Fitting an antibody to a charged face of a turtle CARD domain

A helical surface that mixes positive and negative charges is an awkward thing to bind. On this CARD domain-containing protein from Testudinoidea, arginines sit beside glutamates and an aspartate, with hydrophobic side chains scattered among them. An antibody that covers those charges takes away their water and has to offer something in exchange.

The target: FRHSLTILLNPAGSGGKGQQPEPSDSATGKEEEHFVDRYRVQLIERTTPVEPILDLLHGTVLDNEQYQTIRSGSTSQEKMRKLYQLMPSWNKKCKDQFYEALKAKNRFLIEDLEGN

The starting antibody Fv: VH: DVQLQESGPSLVKPSQTLSLTCSVTGDLSIVDGWSWIRKFPGNRLEYMGYVLSDGVTYYNPSLKSRISITRDTSKNQYYLDLNSVTTEDTATYYCANESLDYWGQGTLVTVSA VL: DIVLTQSPATLSVTPGNSVSLSCRASQSVRSALHWYQQKSHESPRLLIKYASTLMSGIPSRFRGRGRGTRFRLSINSVETEDFGMYFCQQNRGTPWTFGGGTKLEIK

Folding the sequences together gives this model.
Amino acid sequence: FRHSLTILLNPAGSGGKGQQPEPSDSATGKEEEHFVDRYRVQLIERTTPVEPILDLLHGTVLDNEQYQTIRSGSTSQEKMRKLYQLMPSWNKKCKDQFYEALKAKNRFLIEDLEGN
Amino acid sequence: DVQLQESGPSLVKPSQTLSLTCSVTGDLSIVDGWSWIRKFPGNRLEYMGYVLSDGVTYYNPSLKSRISITRDTSKNQYYLDLNSVTTEDTATYYCANESLDYWGQGTLVTVSA
Amino acid sequence: DIVLTQSPATLSVTPGNSVSLSCRASQSVRSALHWYQQKSHESPRLLIKYASTLMSGIPSRFRGRGRGTRFRLSINSVETEDFGMYFCQQNRGTPWTFGGGTKLEIK
């Protein structure tokens, strides 16, 4: 039950900064940018409800303290903003799991963002 | 609700750095970052870039390495620095939140000798 | 860059009549197309998000539709406060871009 001790090691793969290449400064990194980073503004604004997505991430990407902190947000947007504050510490695997949770619980939004 | 106000010089000489401040009041819990946008003579709008609540930035490639967007969260202030300006940088500059819902009044900056 | 082309550049209308403004994207933006109004000496005002979602406080005479590359903003029974510039904006792809605008003016 001591998930807080492993926050930086388990879900994020630790140490490694998850920063995506900045498209404005040195590289045209658009093709390497993760879906959840690329669409951050739209995902924060449009994802609702958020709690089912958090439930899928609980115990894998989110430890219990993180899970409860994010759930404490009063709106879907606030919950998503809290979730994204963890994003810099996530590796690709964590971001992939978040993407799959979004796809499982908000399929139409994800299909709209991906194309069709 | 969120209110934004741009401030800074209205006249900047070529080759200097244009520096603007966005002062923000209101409920900051409803935003995830801050953007700068400019409107050129002739009504062309250009998105310049953002800084998000966790410090992540994005800059329009058209501005190359000339642009920097920073913040001082203790003062609720956000800053635009645009280096090596030319007369082509003459525009009205706006700050806004990251999703462009809330905008400041805009401030006209003229770049002229 | 995704280019947004607005037409017409200027639209003259008598209050009470209805109008439709066009925005065309050079590549698909899906639903990530937003509409702003800017009156003289004011900042842009968000009217419609994601092609068709009317923002709170915006009169119901405004309606957006479209998806992909073709979008329209309709104003039913134009009122005198509606005159000004209208811009479309996309946030599907970086850099985020604006259209060149349509000026709605009194006939």
């Amino acid at each position: 039950f001591r998930h807080s001790l492993t926050i930086l090691l388990n879900p994020a793969g630790s140490g490694g900064k998850g920063q995506q290449p900045e498209p404005s400064d040195s590289a045209t990194g658009k093709e390497e940018e993760h879906f959840v980073d690329r669409y951050r503004v739209q995902l924060i604004e449009r994802t609702t409800p958020v709690e089912p997505i958090l439930d899928l991430l609980h115990g894998t990407v989110l430890d219990n303290e993180q899970y409860q902190t994010i759930r404490s947000g009063s709106t879907s947007q606030e919950k998503m903003r809290k979730l994204y504050q963890l994003m810099p510490s996530w590796n690709k695997k964590c971001k992939d799991q978040f993407y799959e949770a979004l796809k499982a619980k908000n399929r139409f939004l994800i299909e709209d963002l991906e194309g069709n | 609700d969120v209110q934004l106000q741009e401030s800074g010089p209205s006249l900047v000489k070529p080759s200097q750095t244009l520096s603007l401040t966005c002062s923000v009041t209101g409920d900051l819990s409803i935003v995830d970052g801050w953007s700068w946008i400019r409107k050129f003579p002739g009504n062309r709008l250009e998105y310049m870039g953002y800084v998000l609540s966790d410090g992540v930035t994005y800059y329009n490639p058209s501005l190359k390495s000339r642009i920097s967007i920073t913040r001082d969260t203790s003062k609720n202030q956000y800053y635009l620095d645009l280096n090596s300006v030319t007369t082509e940088d003459t525009a009205t500059y706006y700050c806004a939140n990251e999703s462009l819902d809330y905008w400041g009044q805009g401030t006209l900056v003229t770049v002229s000798a | 860059d995704i280019v947004l082309t607005q037409s017409p550049a200027t639209l003259s209308v008598t209050p009470g009549n209805s109008v439709s403004l066009s925005c065309r994207a050079s590549q698909s933006v899906r639903s990530a197309l937003h509409w702003y109004q800017q009156k003289s000496h004011e900042s842009p005002r968000l009217l419609i998000k994601y092609a068709s979602t009317l923002m709170s406080g915006i009169p119901s005479r405004f309606r957006g539709r479209g998806r992909g590359t073709r979008f329209r903003l309709s104003i039913n029974s134009v009122e005198t406060e509606d005159f000004g510039m209208y811009f479309c904006q996309q946030n599907r792809g970086t850099p985020w871009t604006f259209g060149g605008g349509t000026k709605l003016e009194i006939k």

Every structure and binding effect here is a computational prediction, not a measurement. Numbering runs sequentially along each chain. Binder residues are labelled heavy or light, and unlabelled residues belong to the target. Each step mutates the best design so far, called the template.

Step 1 is heavy L52F, in CDR-H2, where the leucine packs against R40. The predicted outcome is a gain of affinity. The phenylalanine touches both R40 and V41, and in a shifted pose heavy S99 hydrogen-bonds to E45, though light S31 loses its bond to D112. The broader ring probably covers the valine and the arginine's carbon chain better. This becomes the template.

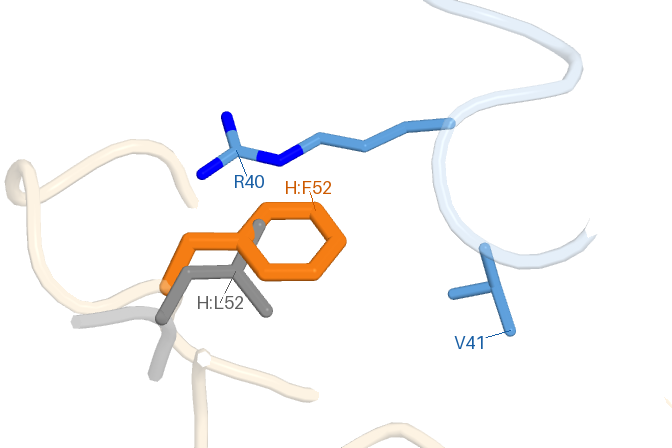
Heavy L52F with R40 and V41, showing the old side chain in gray, the new one in orange and target residues in blue. These views use one predicted model apiece and draw its polar contacts as dashes; the text goes by what most predictions agree on, which may be fewer bonds.

For step 2, consider light G93D, at a CDR-L3 glycine with no steady contact. It is predicted to improve binding. The aspartate forms a salt bridge with R38, apparently putting an idle position to use, and it joins the template.

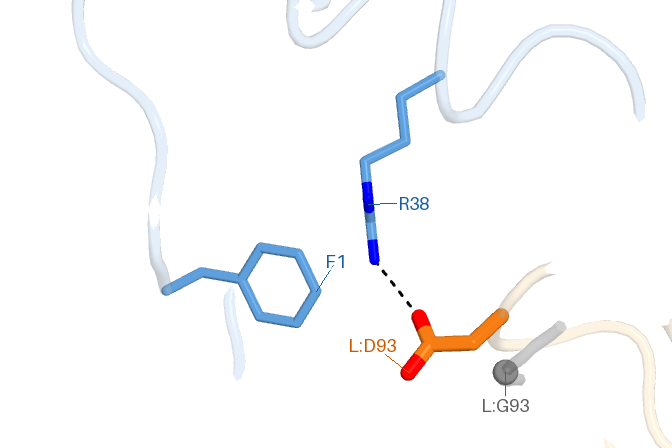
Light G93D with target residues F1 and R38.

Step 3 combines heavy S29I, light D93G and light T94D. The backbone of heavy S29 hydrogen-bonds to R81, light D93 pairs with R38, and light T94 grazes K30. With these mutations, the modelled complex is far weaker. No reliable pose emerges. Giving up the R38 bridge plausibly contributes, but the three effects cannot be separated, and the template stays.

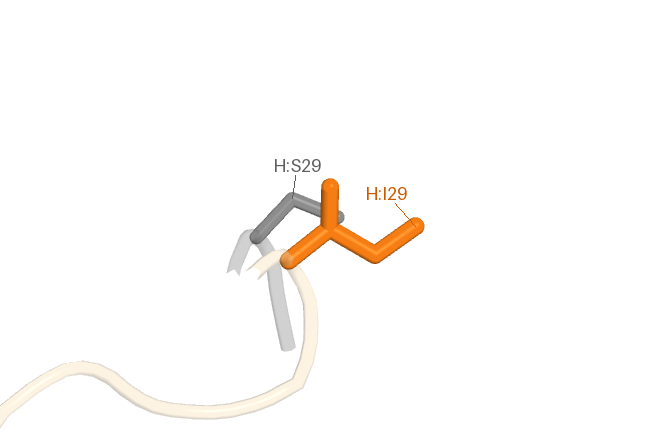
Heavy S29I, with the variant overlaid on the template's pose.

Step 4 is light A32V, at a CDR-L1 alanine that just brushes Q42. From what the model says, it likely has little effect on binding. The valine skims Q42, R46, D112 and L113 without settling against any, while nearby hydrogen bonds are traded as the pose moves. The alanine stays.

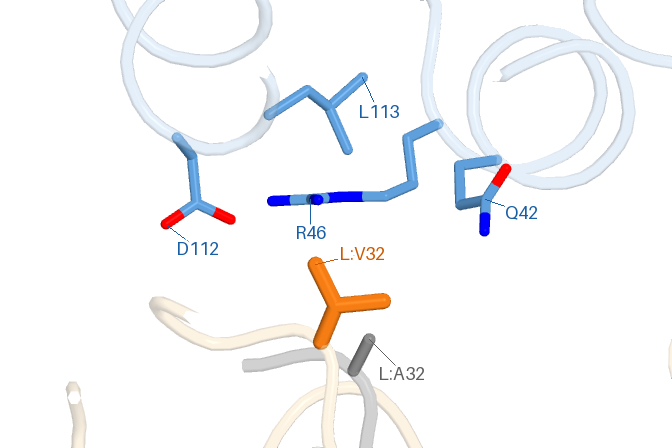
Light A32V with Q42, R46, D112 and L113.

Step 5, heavy D54P, replaces a CDR-H2 aspartate that forms a salt bridge with R40 and rests on P88. The variant is expected to bind more weakly than the template. Proline makes no lasting contact, and in the shifted pose heavy D32 also loses its hold on R40 and I44. A new bridge from heavy E98 to R40 apparently cannot make up for this, and the mutation is dropped.

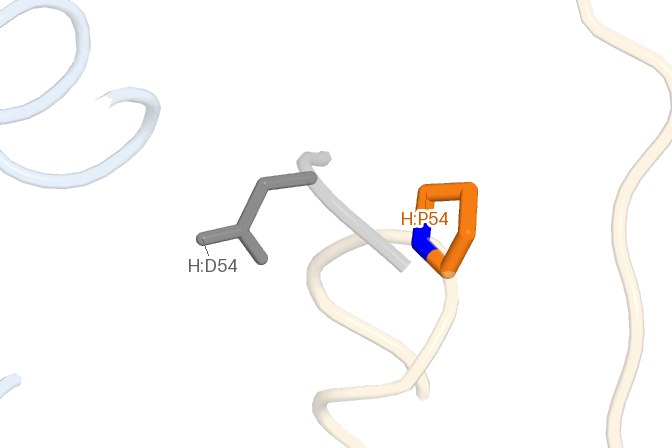
Heavy D54P, with the old binder overlaid on the new pose.

Step 6 is heavy Y59K, at a CDR-H2 position with no steady target contact. In this binder, it leaves predicted binding about the same. The pose moves, but the lysine finds no partner either, so the template is unchanged.

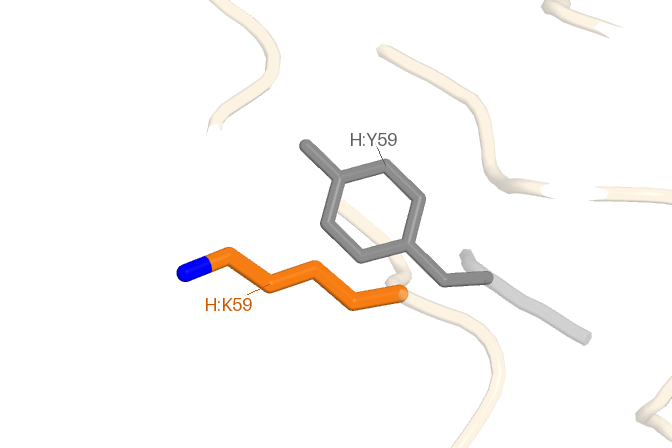
Heavy Y59K, with no target residue close enough to draw.

Step 7, light T94S, takes a methyl group from the threonine that grazes K30. The predicted outcome is a loss of affinity. Serine has no steady contact, and light R30 loses its hydrogen bond to the D112 backbone. Those changes explain little, though the branched threonine may help shape the loop. It stays.

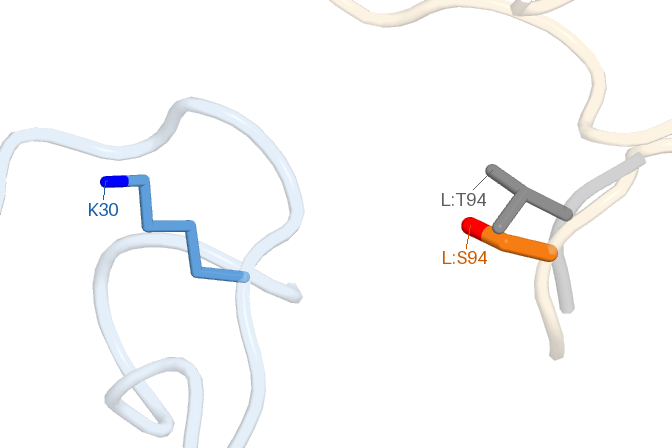
Light T94S with K30.

For step 8, consider heavy F52S, which removes the ring lying on R40 and V41. It worsens predicted binding sharply, leaving no dependable pose. With phenylalanine ahead of leucine and serine far behind, this position seems to need hydrophobic bulk. The ring stays.

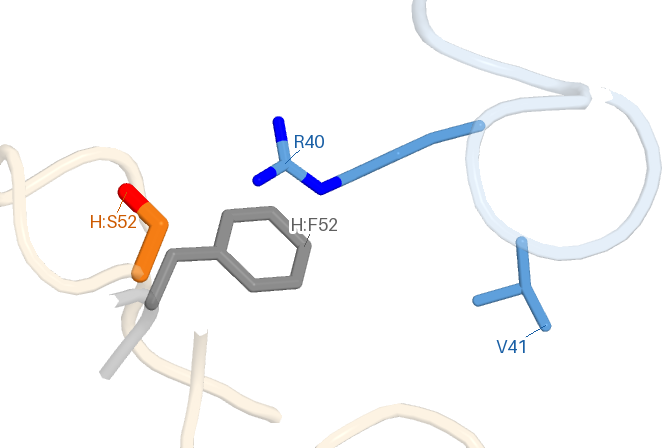
Heavy F52S with R40 and V41.

Step 9 brings heavy D32Q, heavy S53Q and light Y50S. Heavy D32 pairs with R40 and packs against I44 and R81, and heavy S53 hydrogen-bonds to Q85. Light Y50 lies across Q42, E45 and R46, with a hydrogen bond to E45. When all three change, the computed complex is much weaker. The model cannot place the variant with confidence, perhaps because both chains give up contacts at once. None is kept.

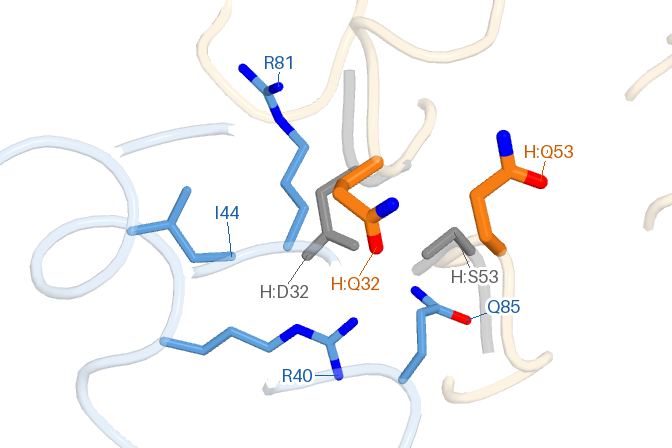
Heavy D32Q and S53Q overlaid on the template's pose, with R40, I44, R81 and Q85.

Step 10 is heavy D32T alone, at the CDR-H1 aspartate touching R40, I44 and R81. The model suggests that it diminishes binding. Threonine keeps only the R81 contact, and heavy S29 loses its backbone bond to that arginine, although heavy E98 gains a salt bridge there. A neutral, branched side chain seems a poor fit between two arginines, so the aspartate remains.

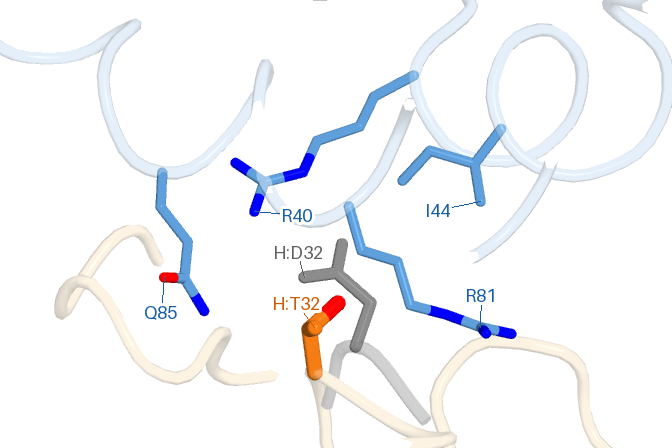
Heavy D32T with R40, I44, R81 and Q85.

Step 11 combines heavy D101E, light R30K and light R92Y. Heavy D101, in CDR-H3, sits near the like-charged E45. Light R30 packs against D112 and G115, light R92 against L113, and the two arginines hydrogen-bond to the backbone there. The variant is expected to bind on par with the template. The glutamate stays clear of E45, the lysine packs without a hydrogen bond, and the tyrosine adds Y39 while keeping only the L113 bond. Gains and losses may cancel, and the template stands.

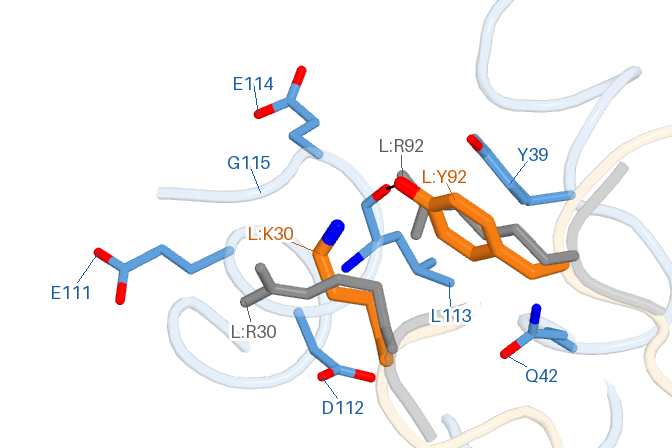
Light R92Y and R30K with Y39, Q42 and the stretch from E111 to G115.

Step 12 joins heavy Y59K, heavy D101S and light R30G, changing the non-contacting tyrosine, the aspartate near E45 and the arginine on D112 and G115. In this binder, the set boosts predicted binding. The lysine still touches nothing, the serine grazes E45 and the glycine grazes D112. The pose shifts, bringing heavy E98 onto V41 and light R92 onto Y39, though also near the like-charged R38. Relief of repulsion at E45 may help, but step 11 removed it too without a net gain, and no single mutation can take the credit. All three enter the template.

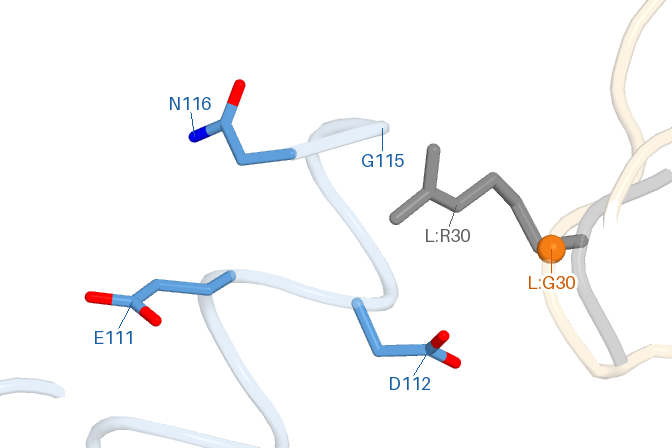
Light R30G with E111, D112, G115 and N116.

Step 13 is heavy S53P, light S31V and light D93N. The old residues respectively hydrogen-bond to Q85, brush R46 and D112, and pair with R38. The prediction is a loss of affinity. Proline loses Q85, valine stays marginal, and asparagine reduces the R38 salt bridge to a hydrogen bond. Heavy F52 also slips off V41. Any of these could contribute, and the set is discarded.

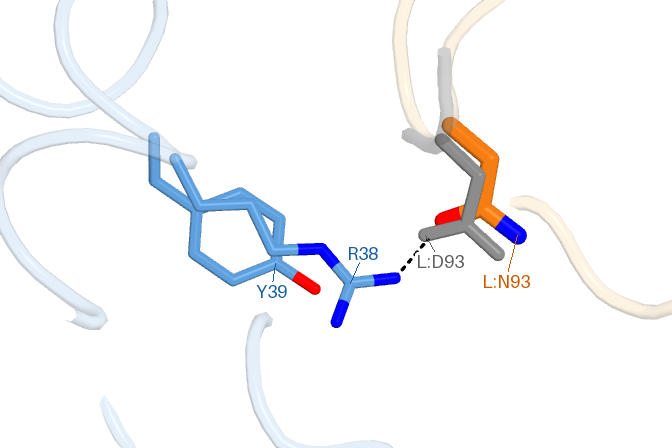
Light D93N with R38 and Y39.

For step 14, consider heavy D54P, light S31N and light Y50F. These replace the aspartate on R40 and P88, the serine near R46 and D112, and the tyrosine spanning Q42, E45 and R46. Together they greatly worsen predicted binding. The asparagine gains a hydrogen bond to R46, but proline repeats its losses from step 5, and phenylalanine gives up Q42 and the hydrogen bond to E45. The missing hydroxyl may deepen the drop, though it is never tested alone. The template holds.

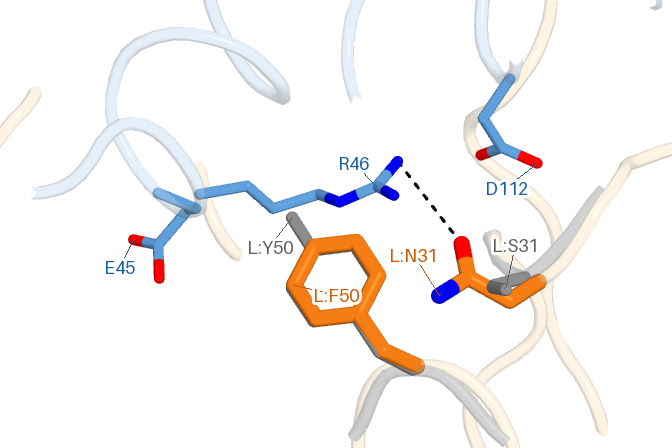
Light Y50F and S31N with E45, R46 and D112, the old binder overlaid on the new pose.

Step 15, heavy D32Y, returns to the aspartate that bridges to R40 and packs against I44 and R81. With tyrosine there, the modelled complex is far weaker. The packing survives but the salt bridge goes, and heavy S53 and D54 lose Q85 and P88 respectively. The ring probably displaces the neighbouring loop as well as removing a useful charge. It is not kept.

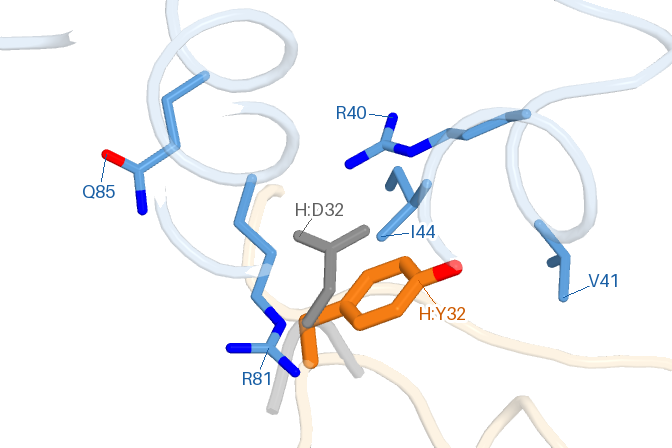
Heavy D32Y with R40, V41, I44, R81 and Q85.

Step 16 is heavy D54Y, at the other aspartate paired with R40, which also touches P88. According to the model, it likely leaves binding about the same. Tyrosine hydrogen-bonds to R40 and packs against Y84, Q85 and P88. Unlike proline, it offers contacts that may offset losing both its own salt bridge and that of heavy D32. The template is retained.

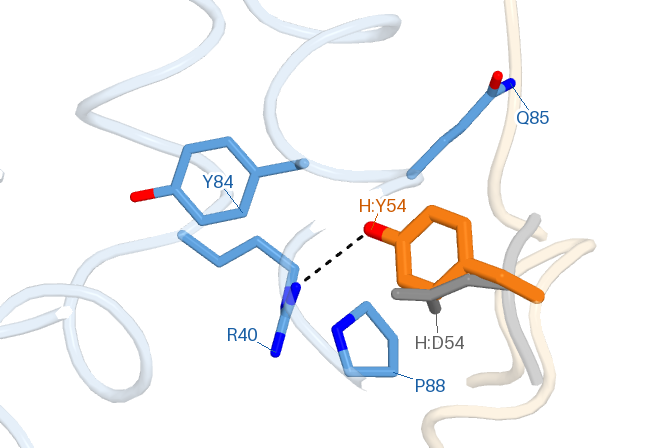
Heavy D54Y with R40, Y84, Q85 and P88.

The best design is the template from step 12, carrying heavy L52F, Y59K and D101S with light R30G and G93D. It is predicted to bind far better than the start, with moderate confidence in the interface.

Its sequence: VH: DVQLQESGPSLVKPSQTLSLTCSVTGDLSIVDGWSWIRKFPGNRLEYMGYVFSDGVTYKNPSLKSRISITRDTSKNQYYLDLNSVTTEDTATYYCANESLSYWGQGTLVTVSA VL: DIVLTQSPATLSVTPGNSVSLSCRASQSVGSALHWYQQKSHESPRLLIKYASTLMSGIPSRFRGRGRGTRFRLSINSVETEDFGMYFCQQNRDTPWTFGGGTKLEIK

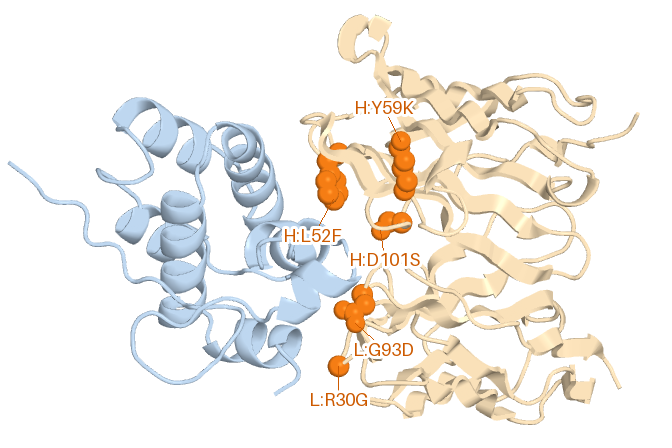
The final complex, with the target in pale blue, the binder in pale orange and side chains that differ from the start as orange spheres.

For this target, the predictions favor an aromatic ring at heavy 52 over R40 and V41, flanked by acids for the arginines: heavy D32 for R40 and light D93 for R38. Heavy 54 needs to engage R40 and P88, which either aspartate or tyrosine can do. Light Y50 and K49 meet E45, light R67 pairs with D112, and heavy S53 and the CDR-H1 backbone hydrogen-bond to Q85 and R81. These contacts look worth preserving, though none is tested alone.

The predictions argue against serine at heavy 52 or light 94, proline at heavy 54, and threonine or tyrosine at heavy 32. More tentatively, they favor a small neutral residue at heavy 101, keeping negative charge away from E45.